User: Which surface of the Fe(2+)-trafficking protein from Gemmatimonadota does this 90-residue minibinder cover?

Target: MSTPFTCQRCGKSGGGRVERPPFPHELGRRIIEEICSICWEDWKRRQMLLINHFGLRMHDPAARDFLYKEVRRYLFAEGGSPTSIDPSQEGSVSWPQS

Starting binder: SKKLEKEILKYFKKELKKGKFFGNPKPELKKIKKKLQKMMYDEAEFGLKIYKNSKGSKEEENAFDLIEWLLYNVADYDIAEKYLKKLKKQ

Here is the predicted structure of the unmutated complex.
Amino acid sequence: MSTPFTCQRCGKSGGGRVERPPFPHELGRRIIEEICSICWEDWKRRQMLLINHFGLRMHDPAARDFLYKEVRRYLFAEGGSPTSIDPSQEGSVSWPQS
Amino acid sequence: SKKLEKEILKYFKKELKKGKFFGNPKPELKKIKKKLQKMMYDEAEFGLKIYKNSKGSKEEENAFDLIEWLLYNVADYDIAEKYLKKLKKQ
Repeated sequence: MSTPFTCQRCGKSGGGRVERPPFPHELGRRIIEEICSICWEDWKRRQMLLINHFGLRMHDPAARDFLYKEVRRYLFAEGGSPTSIDPSQEGSVSWPQS
Repeated sequence: SKKLEKEILKYFKKELKKGKFFGNPKPELKKIKKKLQKMMYDEAEFGLKIYKNSKGSKEEENAFDLIEWLLYNVADYDIAEKYLKKLKKQ
């Protein structure tokens, strides 16, 4: 007997699901079990903005670690508040801190 | 081999164009998406080159981790594992 699916990020019931784990291990399992497809698509868009805003180079292990932490913050509210992105400022135009 | 590496890059490029990595952003962000897709492709090419040329080194391990991360962002788990397994056999 299945229970109705409720997304742990947005709280909506009966939404579309992430069909296959996008990561190995517990993070992938949690995403397919707890997160609706709409929230997962929101993360993918946010990942793009984070990479662009901070000029992340994915061959740098710290950049990948940063994104792993950000997905946990953004989808599961774990490890503190999600990083703020100023939509008027991008890594390609100006950087207020770096 | 060069054949496997070309196969992985071709697959990765195809999946990038499907929007698997960054989704479907608003139209005003399409130029950013296109720029970053090129960058992800270049990172995959770089990672595969380092993996081939850095046997038994820390750089090889980091290159594998990079390729793994990139593949999981565009593929399901089974397809990513298939390519990663083939890379380890080389």

Advisor: It covers a helical face bearing the target's Q47, M48, I51 and N52, the following loop at R57 to H59, the next helix around R64, and a proline-rich loop from R20 to P24. All structures and binding effects here are predicted, not measured.

User: Each trial alters the parent sequence, meaning the best binder so far. What does W69F+D76E do?

Advisor: Predicted binding is unchanged, so the parent sequence stays. The smaller ring at binder position 69 keeps the target's M58, R64 and Y68 but leaves Q47 and L67. The binder's E76 still lies against target R20, without the aspartate's salt bridge.

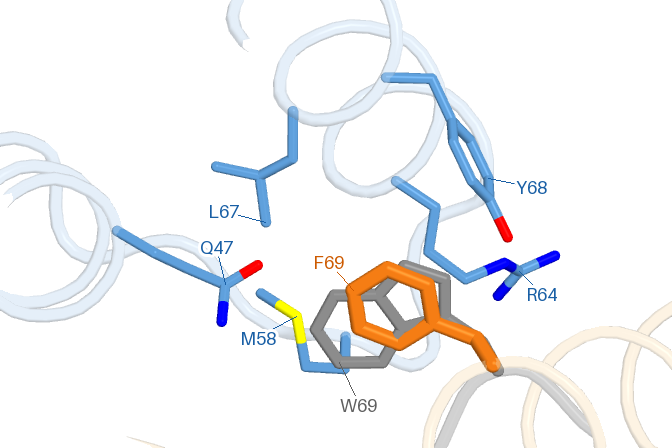
W69F beside target Q47, M58, R64, L67 and Y68, with the old side chain gray, the new orange and the target blue. Here and below, any dashes link polar atoms that lie close in one sampled model; only those that persist from model to model count as bonds in the text.

User: And D65Y+Y72S?

Advisor: The pair is predicted to be tolerated, without a gain, and is not kept. Binder position 65 only grazes target R64 either way. Serine at 72 contacts target F23 instead of P24, which the binder's E68 now covers, perhaps compensating.

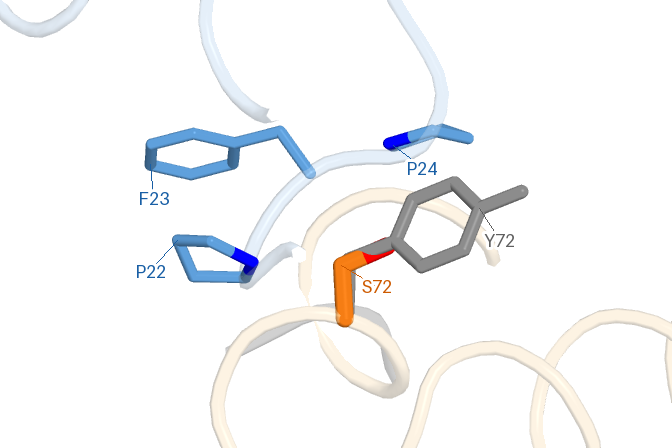
Y72S with target P22, F23 and P24.

User: How does K33V+E43H fare?

Advisor: It scores level with the parent sequence, which stands. Valine largely withdraws from target M48. Histidine keeps the glutamate's packing on target M58 and H59, and its hydrogen bond to the M58 backbone, but loses those to H59.

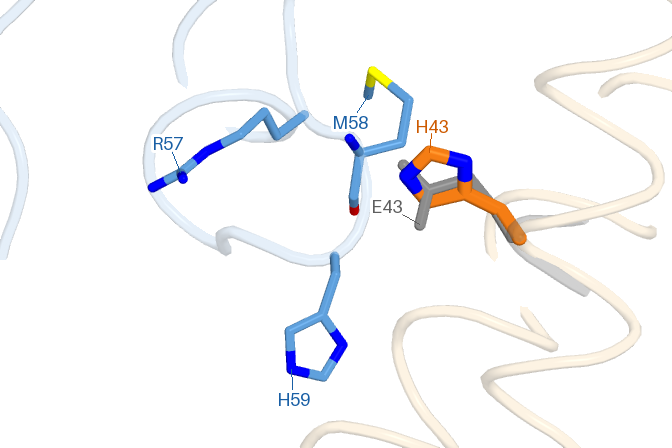
E43H with target R57, M58 and H59.

User: What about L29H+N73Q?

Advisor: This is predicted to strengthen binding and becomes the parent sequence. Histidine sits on target M48 and L49 as leucine does, and the longer glutamine keeps asparagine's hydrogen bond to target Q47. These matching contacts neither explain the gain nor single out a replacement.

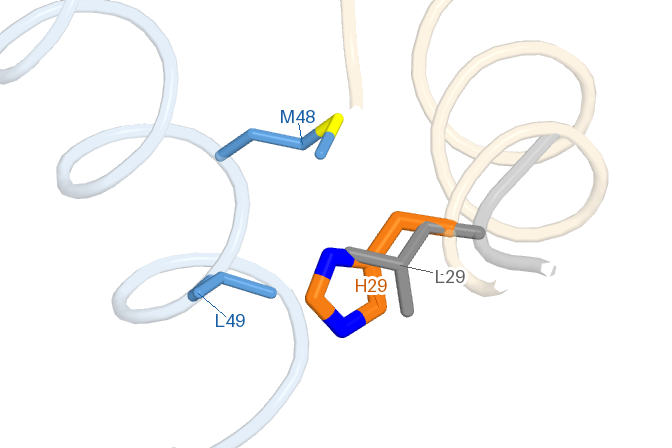
L29H with target M48 and L49.

User: What follows from D65Y+L66K?

Advisor: A large predicted loss, so it is discarded. Lysine occupies the leucine's place against target M58 and H59, and the binder's E43 loses its hold on the H59 side chain. Tyrosine again only grazes target R64 and is tolerated in the earlier pairing, so I suspect the charge introduced beside a nonpolar methionine.

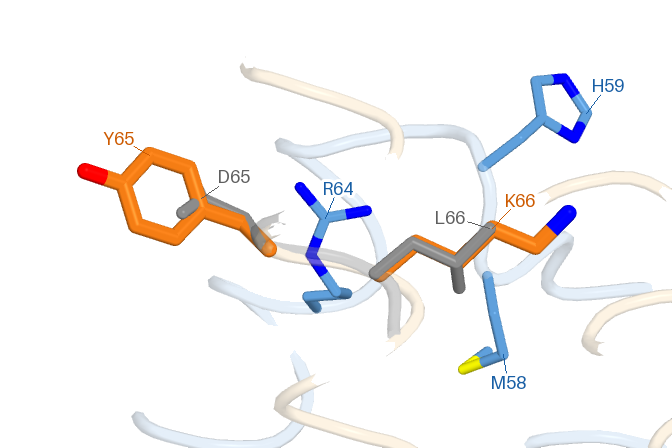
D65Y+L66K with target M58, H59 and R64.

User: What does P27G+W69F do?

Advisor: Predicted binding is stronger, and both replacements carry forward. Phenylalanine again keeps target M58, R64 and Y68. Binder position 27 has no lasting contact, but nearby G19 and K20 gain backbone hydrogen bonds to target K44 and R20, respectively. Glycine may let that binder loop settle differently, though neither replacement is tested alone.

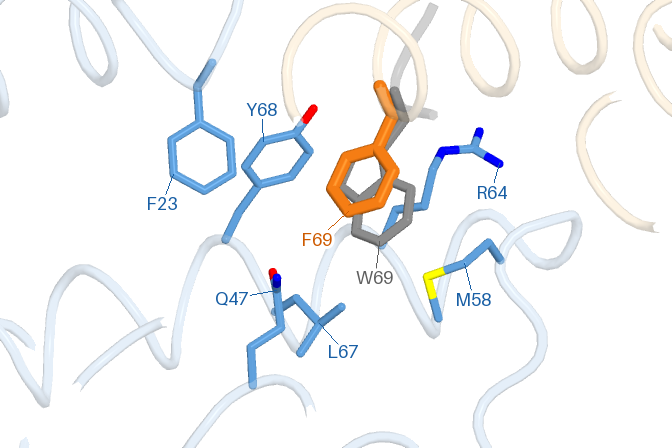
W69F with target F23, Q47, M58, R64, L67 and Y68.

User: And M40H+N62Y?

Advisor: Together they are predicted to weaken binding greatly and are dropped. Histidine keeps target M58 and adds I51, but brings polar atoms to a greasy patch. Tyrosine retains asparagine's hydrogen bond to the target H59 backbone while losing the one to R64. Either could be responsible.

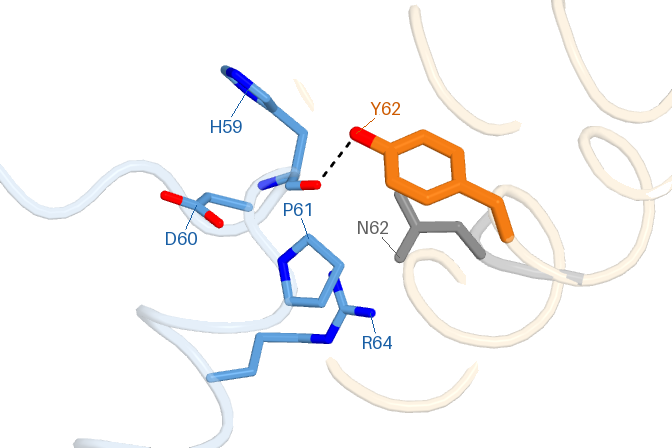
N62Y with target H59, D60, P61 and R64.

User: How does L36F+E43N compare?

Advisor: It scores far below the parent sequence. Phenylalanine keeps target M48 and I51 but loses N52, and the binder's F22 leaves I51, possibly crowded by the new ring. The shorter asparagine contacts only target M58, forfeiting the glutamate's hydrogen bonds to that loop.

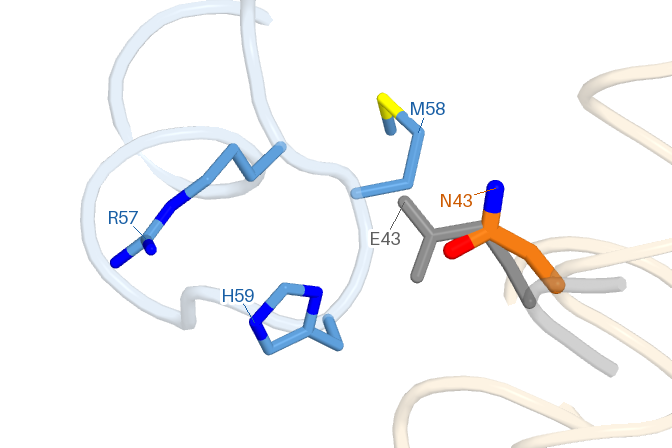
E43N with target R57, M58 and H59.

User: What about F22Y+L36I?

Advisor: Predicted binding is weaker, so neither is retained. Tyrosine stays on target M48 but loses I51, while isoleucine matches leucine's contacts with target M48, I51 and N52. The added hydroxyl may suit this nonpolar surface poorly, though isoleucine's different branching could also matter.

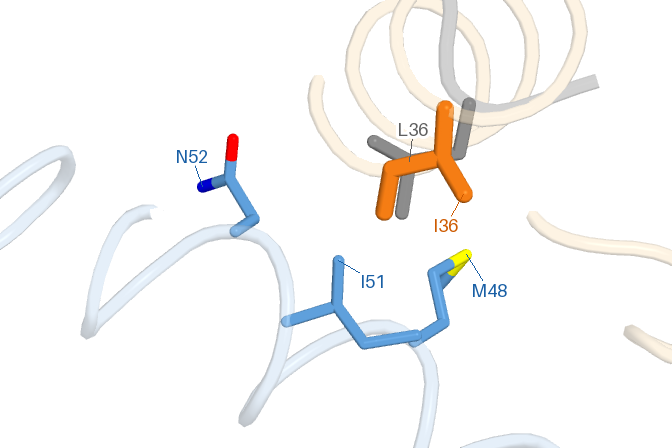
L36I with target M48, I51 and N52.

User: What happens with K20E+L66D?

Advisor: It is predicted to be severely damaging and is rejected. Glutamate removes a like-charge encounter with target R20, and its backbone hydrogen bond shifts from R20 to target K44. Aspartate keeps target H59 but abandons M58. As with lysine, a charge at binder position 66 is the likely problem.

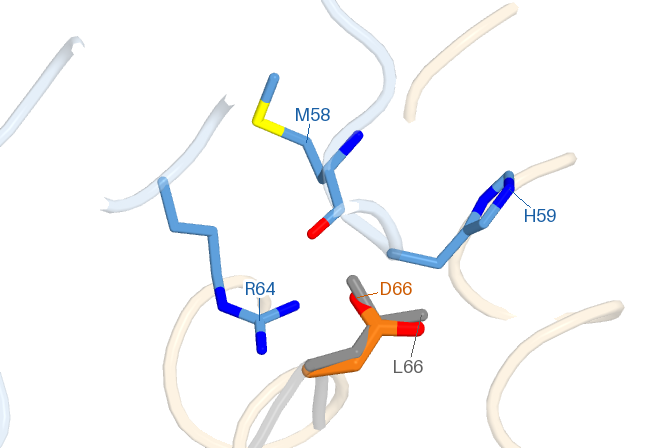
L66D with target M58, H59 and R64.

User: And F22L+Y72L?

Advisor: The predicted loss is large, leaving the parent sequence in place. Leucine at binder position 22 loses target I51. In this parent sequence, Y72 spans target P22 to P24 and makes a backbone hydrogen bond to R20; leucine retains only F23 and P24. Both rings plausibly offer reach that leucine lacks.

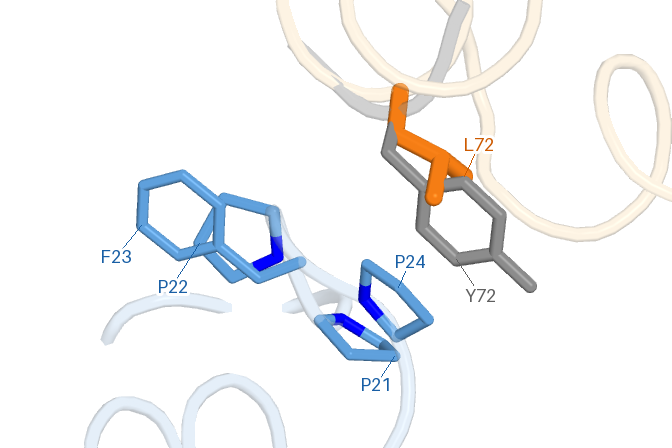
Y72L with target P21, P22, F23 and P24.

User: What does F21A+F69M do?

Advisor: It is predicted to weaken binding and is set aside. Alanine gives up light contacts with target K44, Q47 and I51. Methionine keeps the ring's partners and adds target L67, so its contacts do not explain the loss. The binder's F21 may support its own loop, since the backbone hydrogen bonds of G19 and K20 disappear.

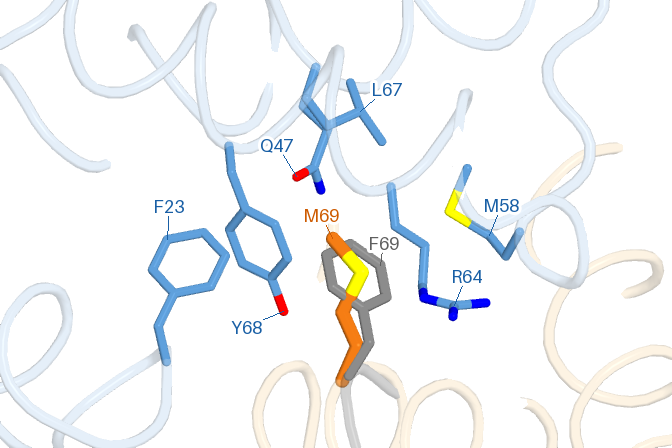
F69M with target F23, Q47, M58, R64, L67 and Y68.

User: How does E43K+Y72R fare?

Advisor: It scores below the parent sequence. Lysine keeps only a hydrogen bond to target H59, losing the glutamate's packing along R57 to H59. Arginine loses target P22 and the backbone hydrogen bond to R20. Both add positive charge near target arginines, which may be unfavorable.

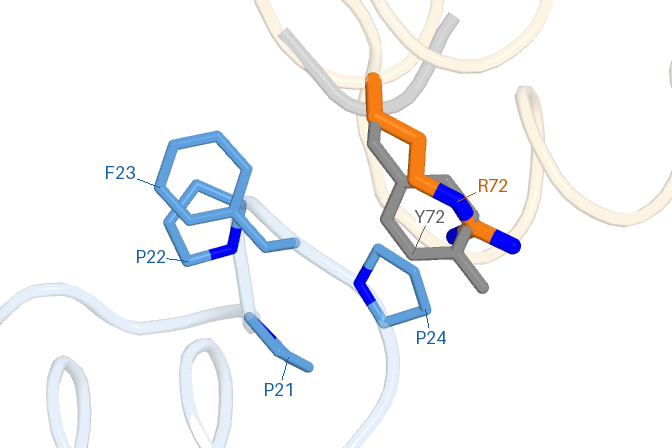
Y72R with target P21, P22, F23 and P24.

User: What about D65E+Y77E?

Advisor: The pair is predicted to be advantageous and forms the new parent sequence. Where aspartate only grazes target R64, the longer glutamate makes a salt bridge. The binder's E77 preserves tyrosine's contact with target P21, and its F69 gains target F23. The bridge is a plausible contributor, but is not isolated.

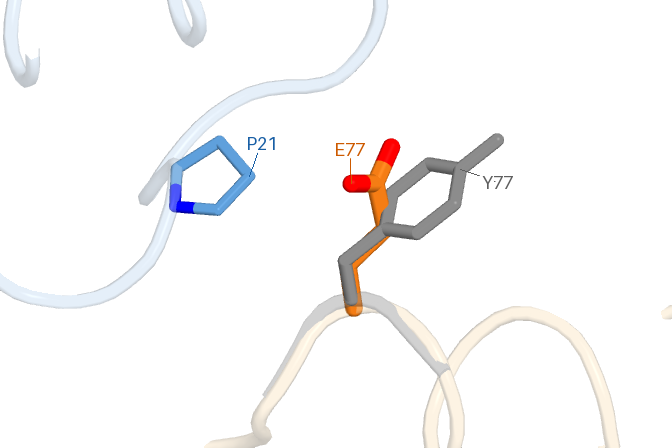
Y77E with target P21.

User: And E43L+N62D?

Advisor: This gives a predicted loss and is not adopted. Leucine packs against target M58 and H59 but cannot reproduce the glutamate's hydrogen bonds. Aspartate lacks asparagine's donor group and loses its hydrogen bonds to target R64 and the H59 backbone. The binder's L66 also leaves target M58.

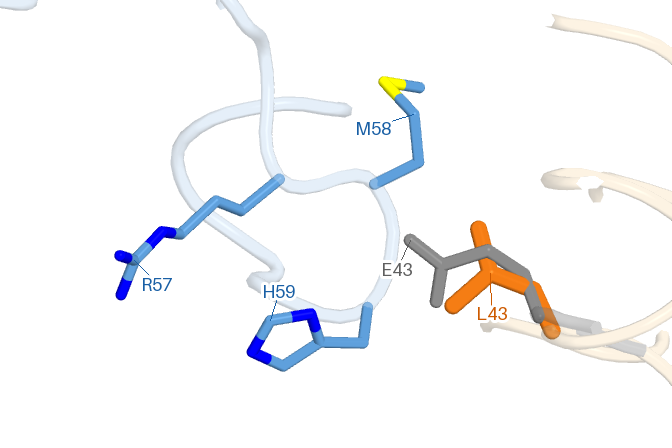
E43L with target R57, M58 and H59.

User: What follows from E43G+F46I?

Advisor: Predicted binding is about the same, so the parent sequence remains. Yet neither new residue holds the target: the glutamate's network and phenylalanine's packing on target H59 both vanish. The binder's E43 thus looks dispensable, and earlier losses involving it may reflect the accompanying replacements or ill-fitting side chains.

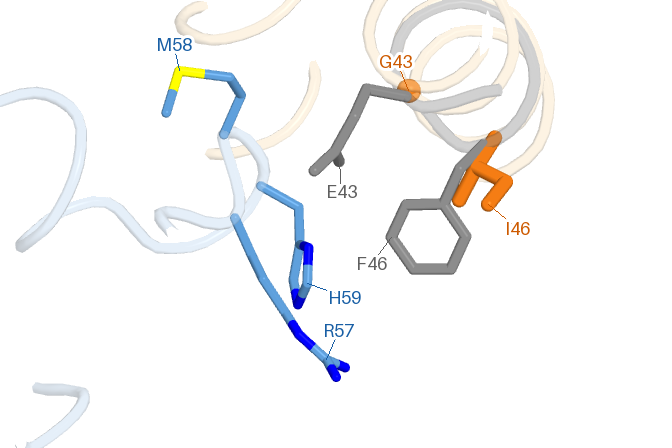
E43G+F46I with target R57, M58 and H59.

User: What does L66I+A75M do?

Advisor: It is predicted to be tolerated, but offers no advantage and is not kept. Isoleucine preserves leucine's packing on target M58 and H59, consistent with a preference for nonpolar side chains there. Binder position 75 goes from brushing target R20 to making a backbone hydrogen bond with it.

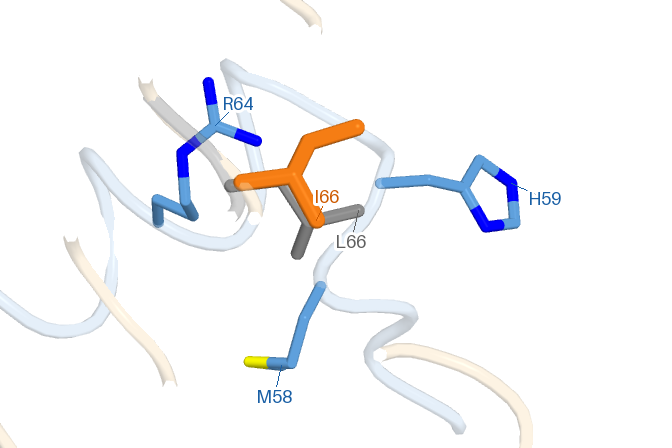
L66I with target M58, H59 and R64.

User: How about F46M+Y72H?

Advisor: Predicted binding is weaker, and the pair is dropped. Methionine maintains contact with target H59. Histidine keeps target R20, F23 and P24 but loses P21 and P22. Tyrosine's broader ring probably matters once it spreads across these prolines, although serine is tolerated in the starting design, where that contact is narrower.

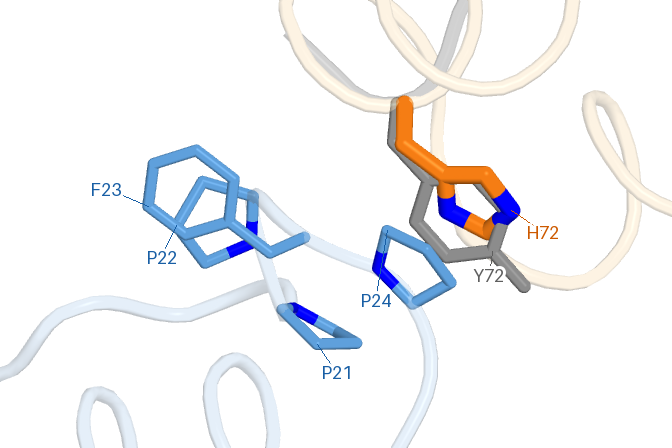
Y72H with target P21, P22, F23 and P24.

User: And I32L+M39Q?

Advisor: It scores on a par with the parent sequence, which stays. Leucine keeps isoleucine's contacts with target M48 and N52. Glutamine hydrogen-bonds to the backbone of target L56, a residue methionine only skims, but the binder's G19, K20 and K35 lose hydrogen bonds, perhaps offsetting this.

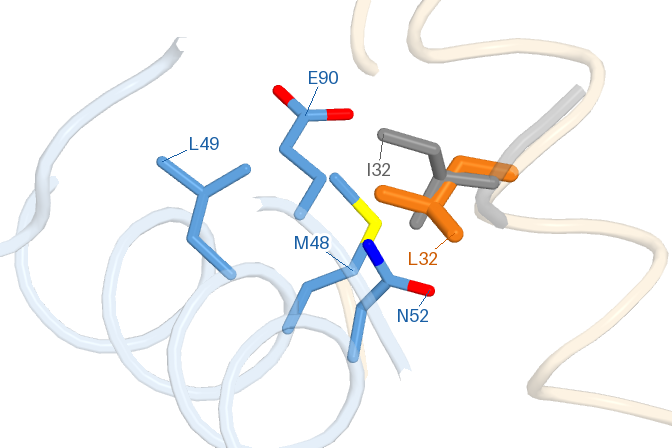
I32L with target M48, L49, N52 and E90.

User: Which design is best overall?

Advisor: The one carrying P27G+L29H+D65E+W69F+N73Q+Y77E. It has a confidently modelled interface, and its predicted binding is far stronger than the starting design's.

Final binder: SKKLEKEILKYFKKELKKGKFFGNPKGEHKKIKKKLQKMMYDEAEFGLKIYKNSKGSKEEENAFELIEFLLYQVADEDIAEKYLKKLKKQ

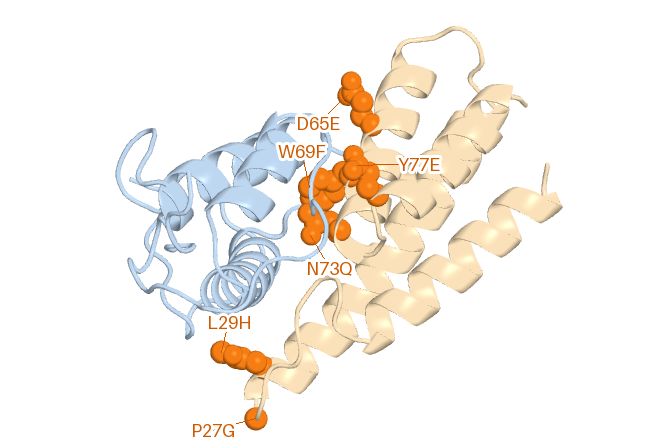
The final complex, target pale blue and binder pale orange, with side chains that differ from the start as orange spheres.

User: What does this target want from a binder?

Advisor: The predictions favor nonpolar coverage of two patches. The binder's F22 and L36 cover target M48 and I51, with H29 and I32 also on M48. Its M40, L66 and F69 surround target M58, and isoleucine also serves at 66. On the target's proline-rich loop, they favor a broad aromatic such as the binder's Y72.

Around these, the favored polar contacts are binder N62 with target H59 and R64, binder E65 with target R64, and binder Q73 with target Q47, alongside glycine in the binder loop at 27. The binder's E43 and F46 appear negotiable despite their contacts.

The predictions argue against charge at binder position 66, and more tentatively against replacing F22, L36, N62 or Y72 in the improved designs. Because every trial pairs replacements, these preferences remain inferences.